The target is a bacterial superoxide dismutase.

Target sequence: MSFELPALPYAMDALEPRISKETLEFHYGKHHQAYVTNLNKLVAGTEFENASLEEIIKKSSGGVFNNAAQVWNHTFYWNCLTPNAKAKPEGALAEAIAKKWGSFEAFVEAFTASAAGNFGSGWTWLVKKPSGDLEIVNTSNAATPLTGDDKPLLTCDVWEHAYYIDYRNARPKYLENFWALVNWNFVEQNFA

Starting minibinder: HHHLSSAEEAVDAYDKADVYEFSEKKDEWINAIYDGGPIEAAEEMIAYYKEQYEEALEAYKKGLASESLLQLYERMIAEAEFDLEKYKKAQQ

The predicted pose of the binder on its target:
């Protein structure tokens, strides 16, 4: 069995002007595709040849883990974004955020600070813990909540390839624009 | 919807070309770290970023590269040096 690059949920230029078509051609078309291609090469003829992506992430190490986790993380990231974003979450998710951080705006500030301070390349996540509690977590490089018991709700890619074409070294500017693209319907589904 | 001047366009193109190469190189070295050669990979990353910093600095002095590109390589060097120390401690 081989993995495939999933179709984007929107057109390549749909996130303009906040994330350019050029960025998606590079980030999705080259980086995400390369992780898929590498994963397929690495698992062929191994114990993981017919394993699910999630099983590989939970059980593998080395280059197999790196490429499998990045395939999953990027697929999740594209689903976290939409050209038709509503401004804020609603319902049970909104209530949980307000309970944890006091307000949506306080949550945005906390998440943004965490992502801006995520040293190096990696990901910043909103997760739901087994207790039902919400938490903001940073991971480095390919690392992902899927290796633990937390349920990922939202992620932001802070690898340089996510933002440097549009924002250069200004990760804070990328993060300001990220919020306008968050697919809160998807995050709400993940929370349920 | 923002139009750059001709000088800004040249700097933008220089920075962007570097981003493409940098991003591919980073993927290669992160794979090497995961494959069990973290100290060697980190040392190679540091050497590469220091070389790129010197090239970018020369271009910056000529008005061909941005200050933000210098800051990128400074951050990458700091990250790789921090990781190198972490990997060395893990081997002790």
């Amino acid at each position: 069995m081989s993995f495939e690059l999933p179709a984007l949920p929107y057109a390549m230029d749909a996130l303009e002007p906040r994330i350019s078509k050029e960025t998606l051609e590079f980030h999705y078309g080259k980086h995400h595709q390369a992780y898929v291609t590498n994963l397929n090469k690495l698992v062929a003829g191994t114990e993981f040849e017919n394993a699910s992506l999630e099983e590989i992430i939970k059980k593998s190490s080395g280059g197999v883990f790196n490429n499998a986790a990045q395939v999953w993380n990027h697929t999740f990231y594209w689903n976290c974004l939409t050209p038709n974003a509503k401004a804020k979450p609603e319902g049970a998710l909104a209530e949980a955020i307000a309970k944890k951080w006091g307000s949506f705006e306080a949550f945005v500030e906390a998440f943004t600070a965490s992502a801006a301070g995520n040293f190096g390349s990696g990901w910043t996540w909103l997760v739901k813990k087994p207790s039902g509690d919400l938490e903001i977590v940073n991971t480095s490089n390919a690392a992902t909540p899927l290796t633990g018991d937390d349920k990922p709700l939202l992620t932001c890619d802070v690898w340089e390839h996510a933002y440097y074409i549009d924002y250069r070294n200004a990760r804070p500017k990328y993060l300001e624009n990220f919020w306008a693209l968050v697919n809160w319907n998807f995050v709400e589904q993940n929370f349920a | 919807h923002h139009h750059l001047s001709s000088a800004e366009e040249a700097v933008d193109a220089y920075d962007k070309a570097d981003v493409y190469e940098f991003s591919e190189k980073k993927d290669e070295w992160i794979n090497a770290i995961y494959d069990g050669g973290p100290i060697e990979a980190a040392e190679e990353m540091i050497a590469y970023y220091k070389e790129q910093y010197e090239e970018a600095l020369e271009a910056y002095k000529k008005g061909l590269a941005s200050e933000s590109l210098l800051q990128l390589y400074e951050r990458m060097i700091a990250e790789a040096e921090f990781d190198l120390e972490k990997y060395k401690k893990a081997q002790q």

All structures and outcomes here are computed predictions, plausible but untested by experiment.

Q: What does L72W do in the binder's third helix?

A: Predicted binding is about the same, so the starting design remains the baseline. Tryptophan keeps leucine's packing against target Tyr164 and also reaches Glu160. However, binder Arg75 loses its bonds to target Glu160 and Tyr163, which may cancel the gain.

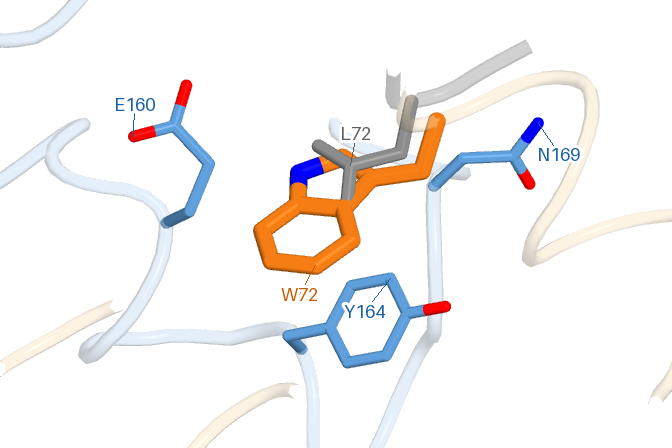
L72W beside target Glu160, Tyr164 and Asn169, with the old side chain gray, the new one orange and target residues blue. Only one of the repeated predictions is pictured each time, with dashes for its possible hydrogen bonds; the text counts only contacts that most of the models share.

Q: What about F82H, further along that helix?

A: The modelled interface improves, making this variant the baseline. Both rings rest against target Phe119, so the contacts don't explain the preference for the more polar histidine.

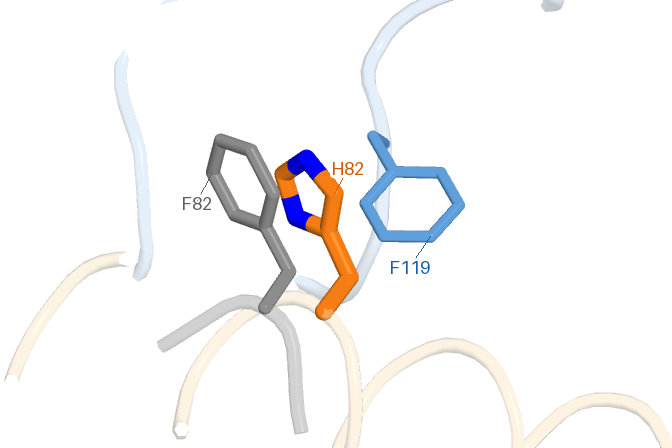
F82H next to target Phe119.

Q: How do K26Q and E79T fare together?

A: The predicted effect is neutral, and neither is kept. Gln26 retains the contacts with target Ser121 and Trp159 but gives up the salt bridge to Glu160. Thr79 removes a negative charge near that same glutamate, so lost attraction and relieved repulsion may balance.

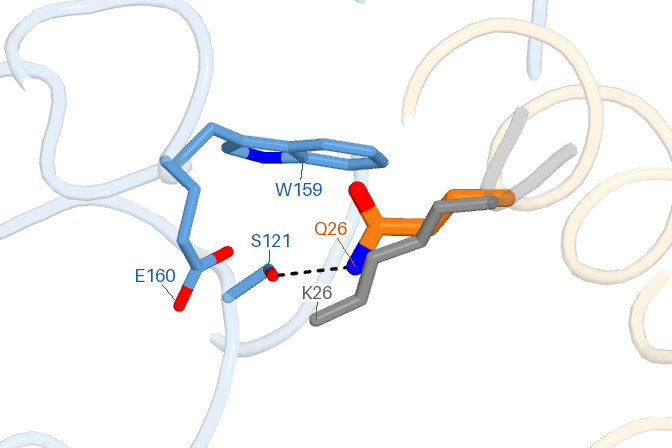
K26Q with target Ser121, Trp159 and Glu160.

Q: What happens with L72I plus H82F?

A: This variant is expected to be a much weaker binder. Ile72 touches target Tyr164 and Asn169, but the restored Phe82 only grazes target Phe119, and binder Lys26 loses its salt bridge. Undoing the earlier histidine edit probably explains part of the drop.

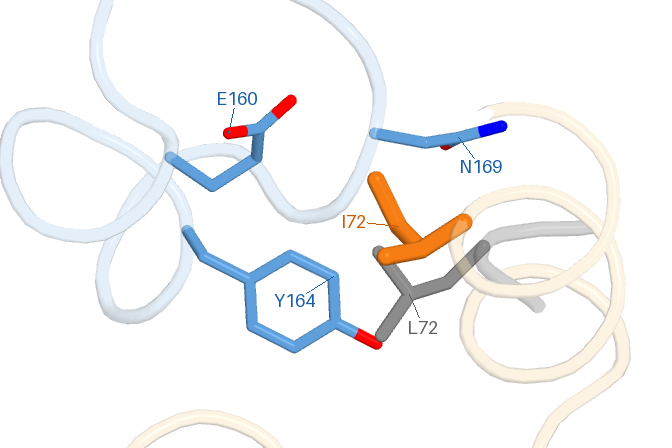
L72I among target Glu160, Tyr164 and Asn169.

Q: And Y20M with E79L?

A: The predicted effect is strongly negative, with no reliable binding pose. In the baseline, Tyr20 hydrogen-bonds to target Glu22 and packs against Phe26 and Ile165, while binder Glu79 lies against target Phe119 and Gly120. Methionine lacks tyrosine's ring and hydroxyl, though either edit could be responsible.

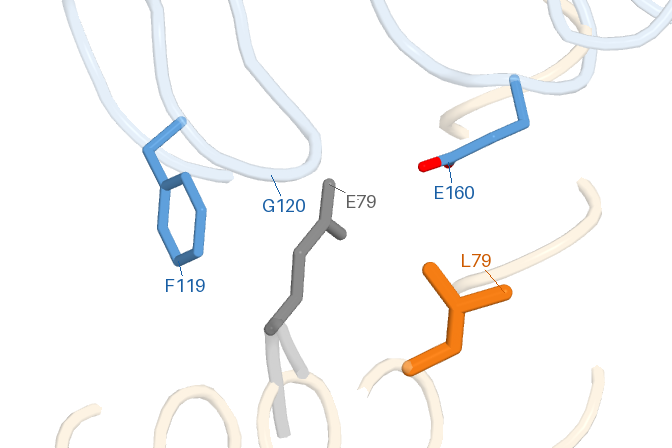
E79L laid onto the baseline pose, near target Phe119, Gly120 and Glu160.

Q: Does the charge reversal K86E matter?

A: It is predicted to weaken binding greatly, leaving the binder's placement uncertain. Lys86, on the third helix, has no stable contact with the target, so direct contacts offer no explanation.

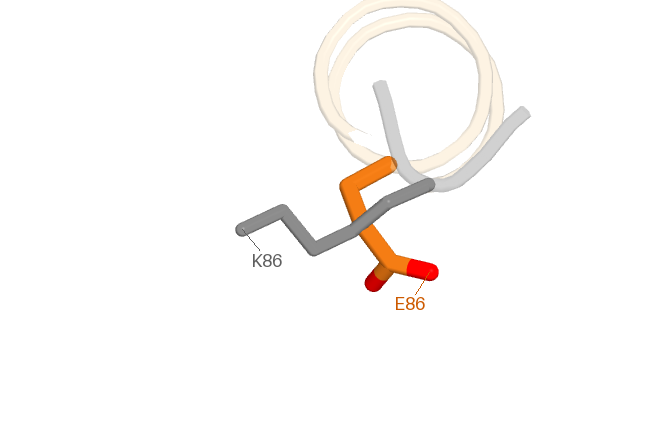
K86E, with no target residue close enough to draw.

Q: What do D27S and I30A do in the first helix?

A: The modelled interface deteriorates sharply. Ser27 gains a backbone hydrogen bond to target Asn66 but loses aspartate's bonds to His31 and Tyr35. Ala30 gives up most of isoleucine's packing against target Asn141 and Trp159. Both side chains may be too short.

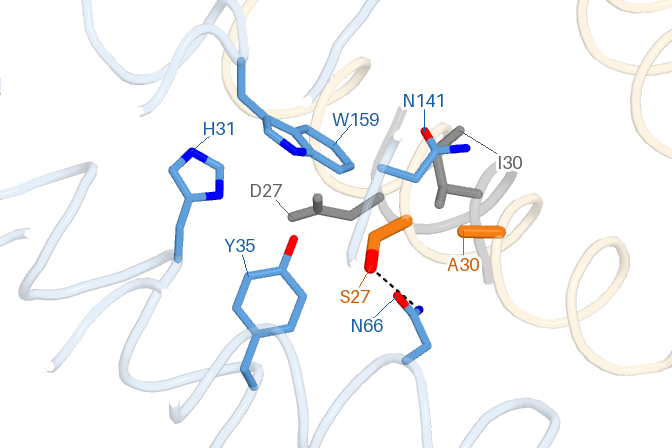
D27S and I30A facing target His31, Tyr35, Asn66, Asn141 and Trp159.

Q: How does D35F turn out?

A: A much weaker binder is expected, and no dependable pose emerges. Binder Asp35 hydrogen-bonds to the backbone of target Gly63, a possible anchor that phenylalanine's side chain cannot supply.

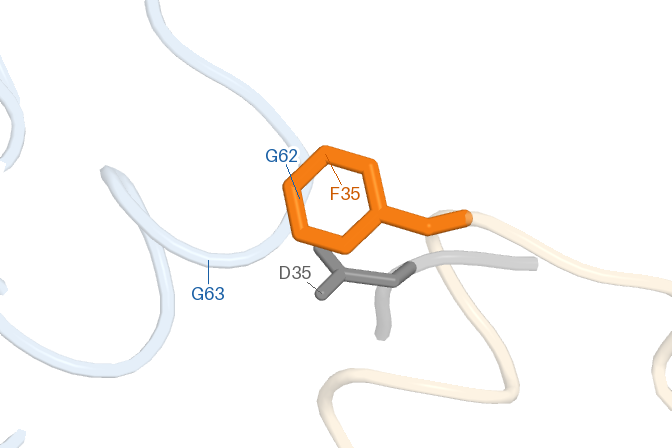
D35F by target Gly62 and Gly63.

Q: What is the effect of K26H?

A: The predicted effect is large and negative. Histidine still leans on target Trp159 but bonds to neither Ser121 nor Glu160. The earlier Gln26 variant keeps the serine bond and holds level, hinting that reach matters, although it also carries a second edit.

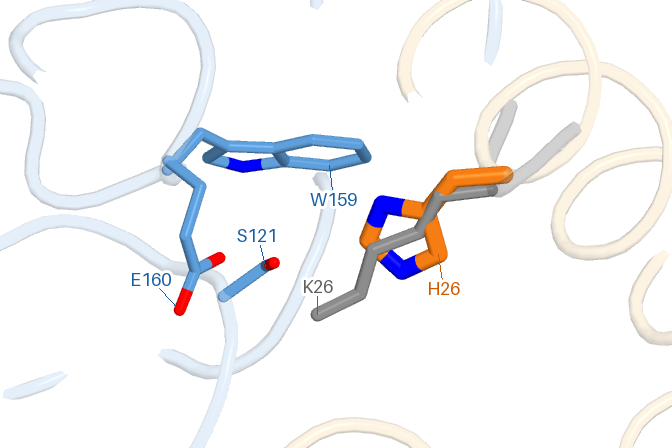
K26H alongside target Ser121, Trp159 and Glu160.

Q: What about I30H?

A: It is predicted to weaken binding. His30 preserves packing against target Asn141 and Trp159 and adds a backbone hydrogen bond to Asn66. The cost may fall on its neighbors: binder Asn31 loses its bond to target Asn66, and binder Tyr34 loses its packing on target Phe65 and its bond to Ala142.

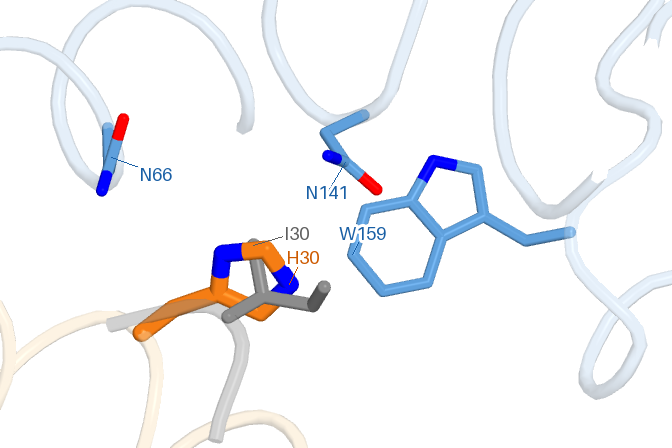
I30H with target Asn66, Asn141 and Trp159.

Q: What comes of combining Y20R and S68D?

A: The modelled interface improves greatly, and both edits join the baseline. Arg20 replaces a hydrogen bond to target Glu22 with a salt bridge while still lying against Phe26. The backbone of binder Asp68 hydrogen-bonds to target Tyr164 and Asn169, and binder Arg75 takes over from Gln71 in bonding to that asparagine. Charge pairing, the backbone bonds or both could supply the gain.

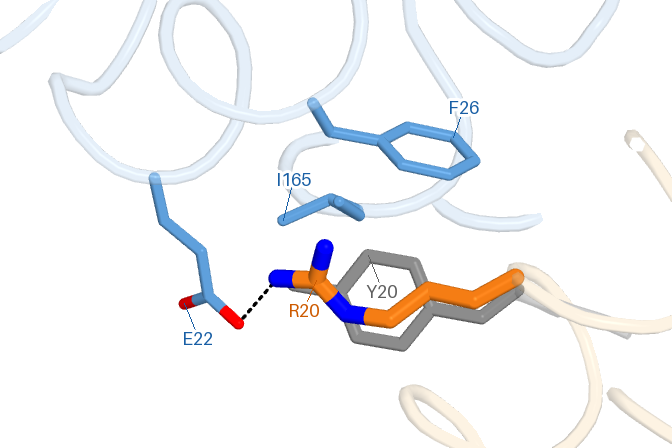
Y20R near target Glu22, Phe26 and Ile165.

Q: Where do R20S and Y34Q lead?

A: They are predicted to weaken binding severely, and no trustworthy pose remains. Serine cannot reproduce Arg20's salt bridge. Glutamine lacks the broad ring that binder Tyr34 sets against target Gly62, Phe65, Asn66, Asn141 and Ala142. Either loss could matter.

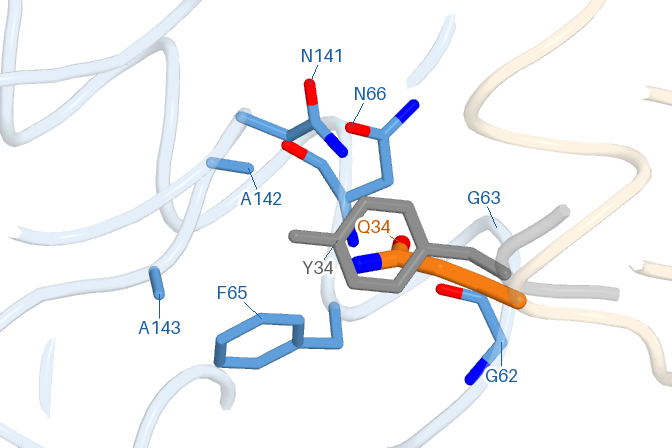
Y34Q overlaid on the baseline pose, amid target residues including Phe65, Asn66, Asn141 and Ala142.

Q: How do V19F and D83Y fare?

A: This variant is expected to be a stronger binder and becomes the baseline. Where valine meets only target Tyr164, the larger phenylalanine also reaches Phe26, Glu160, His161 and Ile165, apparently filling a partly aromatic patch. Binder Tyr83 adds a hydrogen bond to target Asn141, so the credit cannot be assigned to one edit.

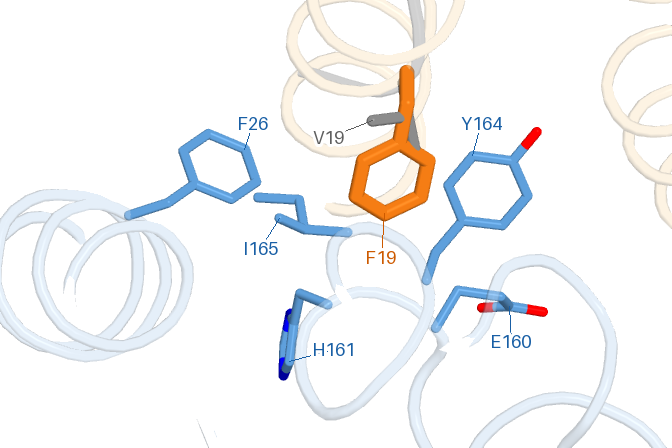
V19F among target Phe26, Glu160, His161, Tyr164 and Ile165.

Q: What happens with D27I and Q71M?

A: The predicted effect is heavily negative, and the binder cannot be placed reliably. Isoleucine cannot make Asp27's hydrogen bonds to target His31 and Tyr35. Binder Gln71 only brushes target Asn169, making D27I the likelier, though unproven, cause.

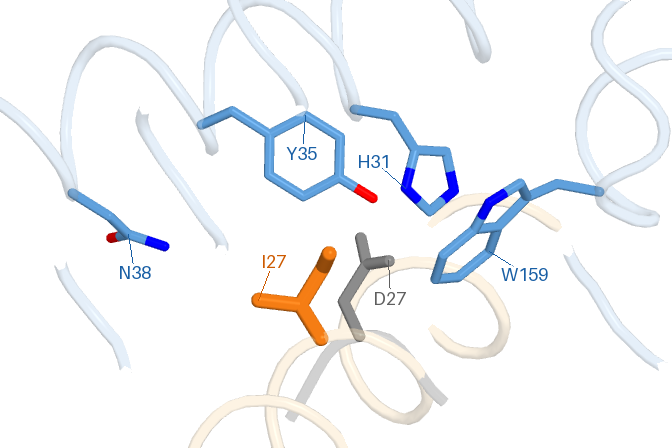
D27I laid onto the baseline pose, with target His31, Tyr35, Asn38 and Trp159.

Q: And K16R with Y83P?

A: The modelled interface deteriorates badly as the pose shifts. Lys16's salt bridge to target Glu22 and Tyr83's bond to target Asn141 vanish, and binder Asp12 and Phe19 lose contacts too. Arginine preserves the charge, so proline distorting the third helix is a plausible cause, though it isn't tested alone.

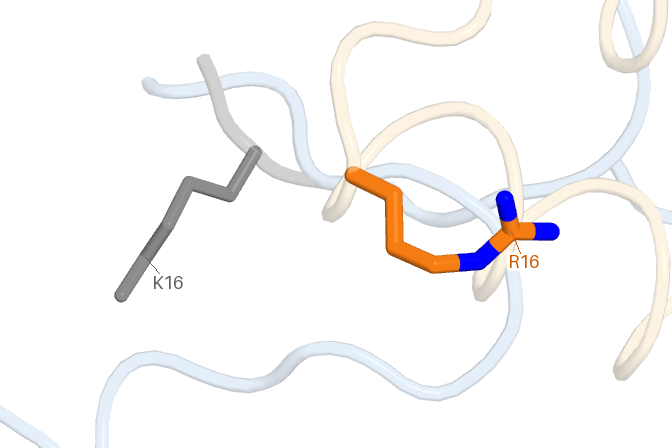
K16R with the old binder laid onto the new pose and no target residue near enough to draw.

Q: What if D27I is paired with R75S?

A: Much weaker binding is predicted, without a convincing pose. Besides removing binder Asp27, this variant removes the arginine that pairs with target Glu160 and hydrogen-bonds to Asn169. Both helices probably lose polar anchors.

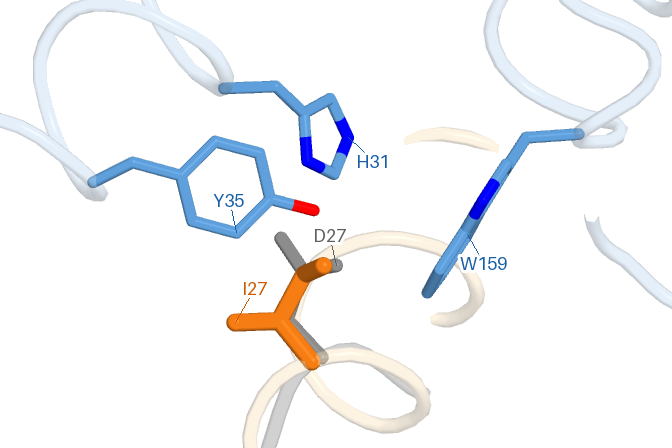
D27I overlaid on the baseline pose, beside target His31, Tyr35 and Trp159.

Q: What do F19L and Y34W change?

A: The variant is expected to be a far weaker binder. Leu19 touches target Tyr164 and Arg168 but misses the rest of phenylalanine's patch. Binder Trp34 stays against target Gly62, Phe65 and Asn66 yet loses Asn141 and Ala142. Shape and tyrosine's hydroxyl may matter more than hydrophobicity alone.

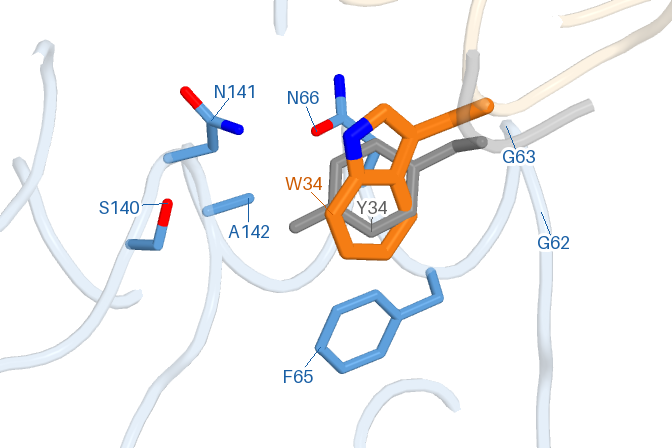
Y34W with target residues including Gly62, Phe65, Asn66, Asn141 and Ala142.

The best design overall carries V19F, Y20R, S68D, F82H and D83Y, and is predicted to bind far more strongly than the start.

Final sequence: HHHLSSAEEAVDAYDKADFREFSEKKDEWINAIYDGGPIEAAEEMIAYYKEQYEEALEAYKKGLASEDLLQLYERMIAEAEHYLEKYKKAQQ

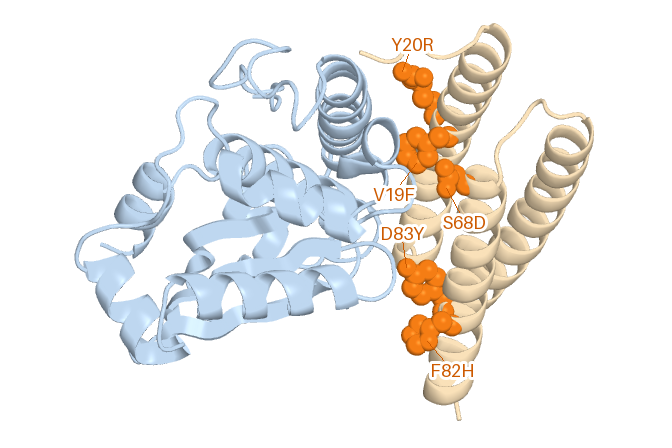
The final complex, with the target pale blue, the binder pale orange and side chains that differ from the start as orange spheres.

The predictions favor a first helix that mixes aromatic packing with well-placed polar groups. Binder Phe19 covers the patch around target Phe26 and Tyr164, Ile30 sits against target Trp159, and Tyr34 spans from target Phe65 to Ala142. Positive side chains suit binder positions 16 and 20, opposite target Glu22, and position 26, opposite target Glu160. Aspartates at binder positions 27 and 35 supply hydrogen bonds.

On the third helix, the favored design has Arg75 paired with target Glu160, His82 against target Phe119, Asp68 beside target Arg168 and Asn169, and Tyr83 bonded to target Asn141. The gains at binder positions 20 and 68, and at 19 and 83, are seen only as pairs.

The predictions argue against hydrophobic replacements for binder Asp27 or Asp35, histidine at 26 or 30, and glutamate at 86. With less certainty, since the evidence comes from paired edits, they also discourage shrinking the side chains at 19, 20, 30 or 75, replacing Tyr34, or putting proline at 83.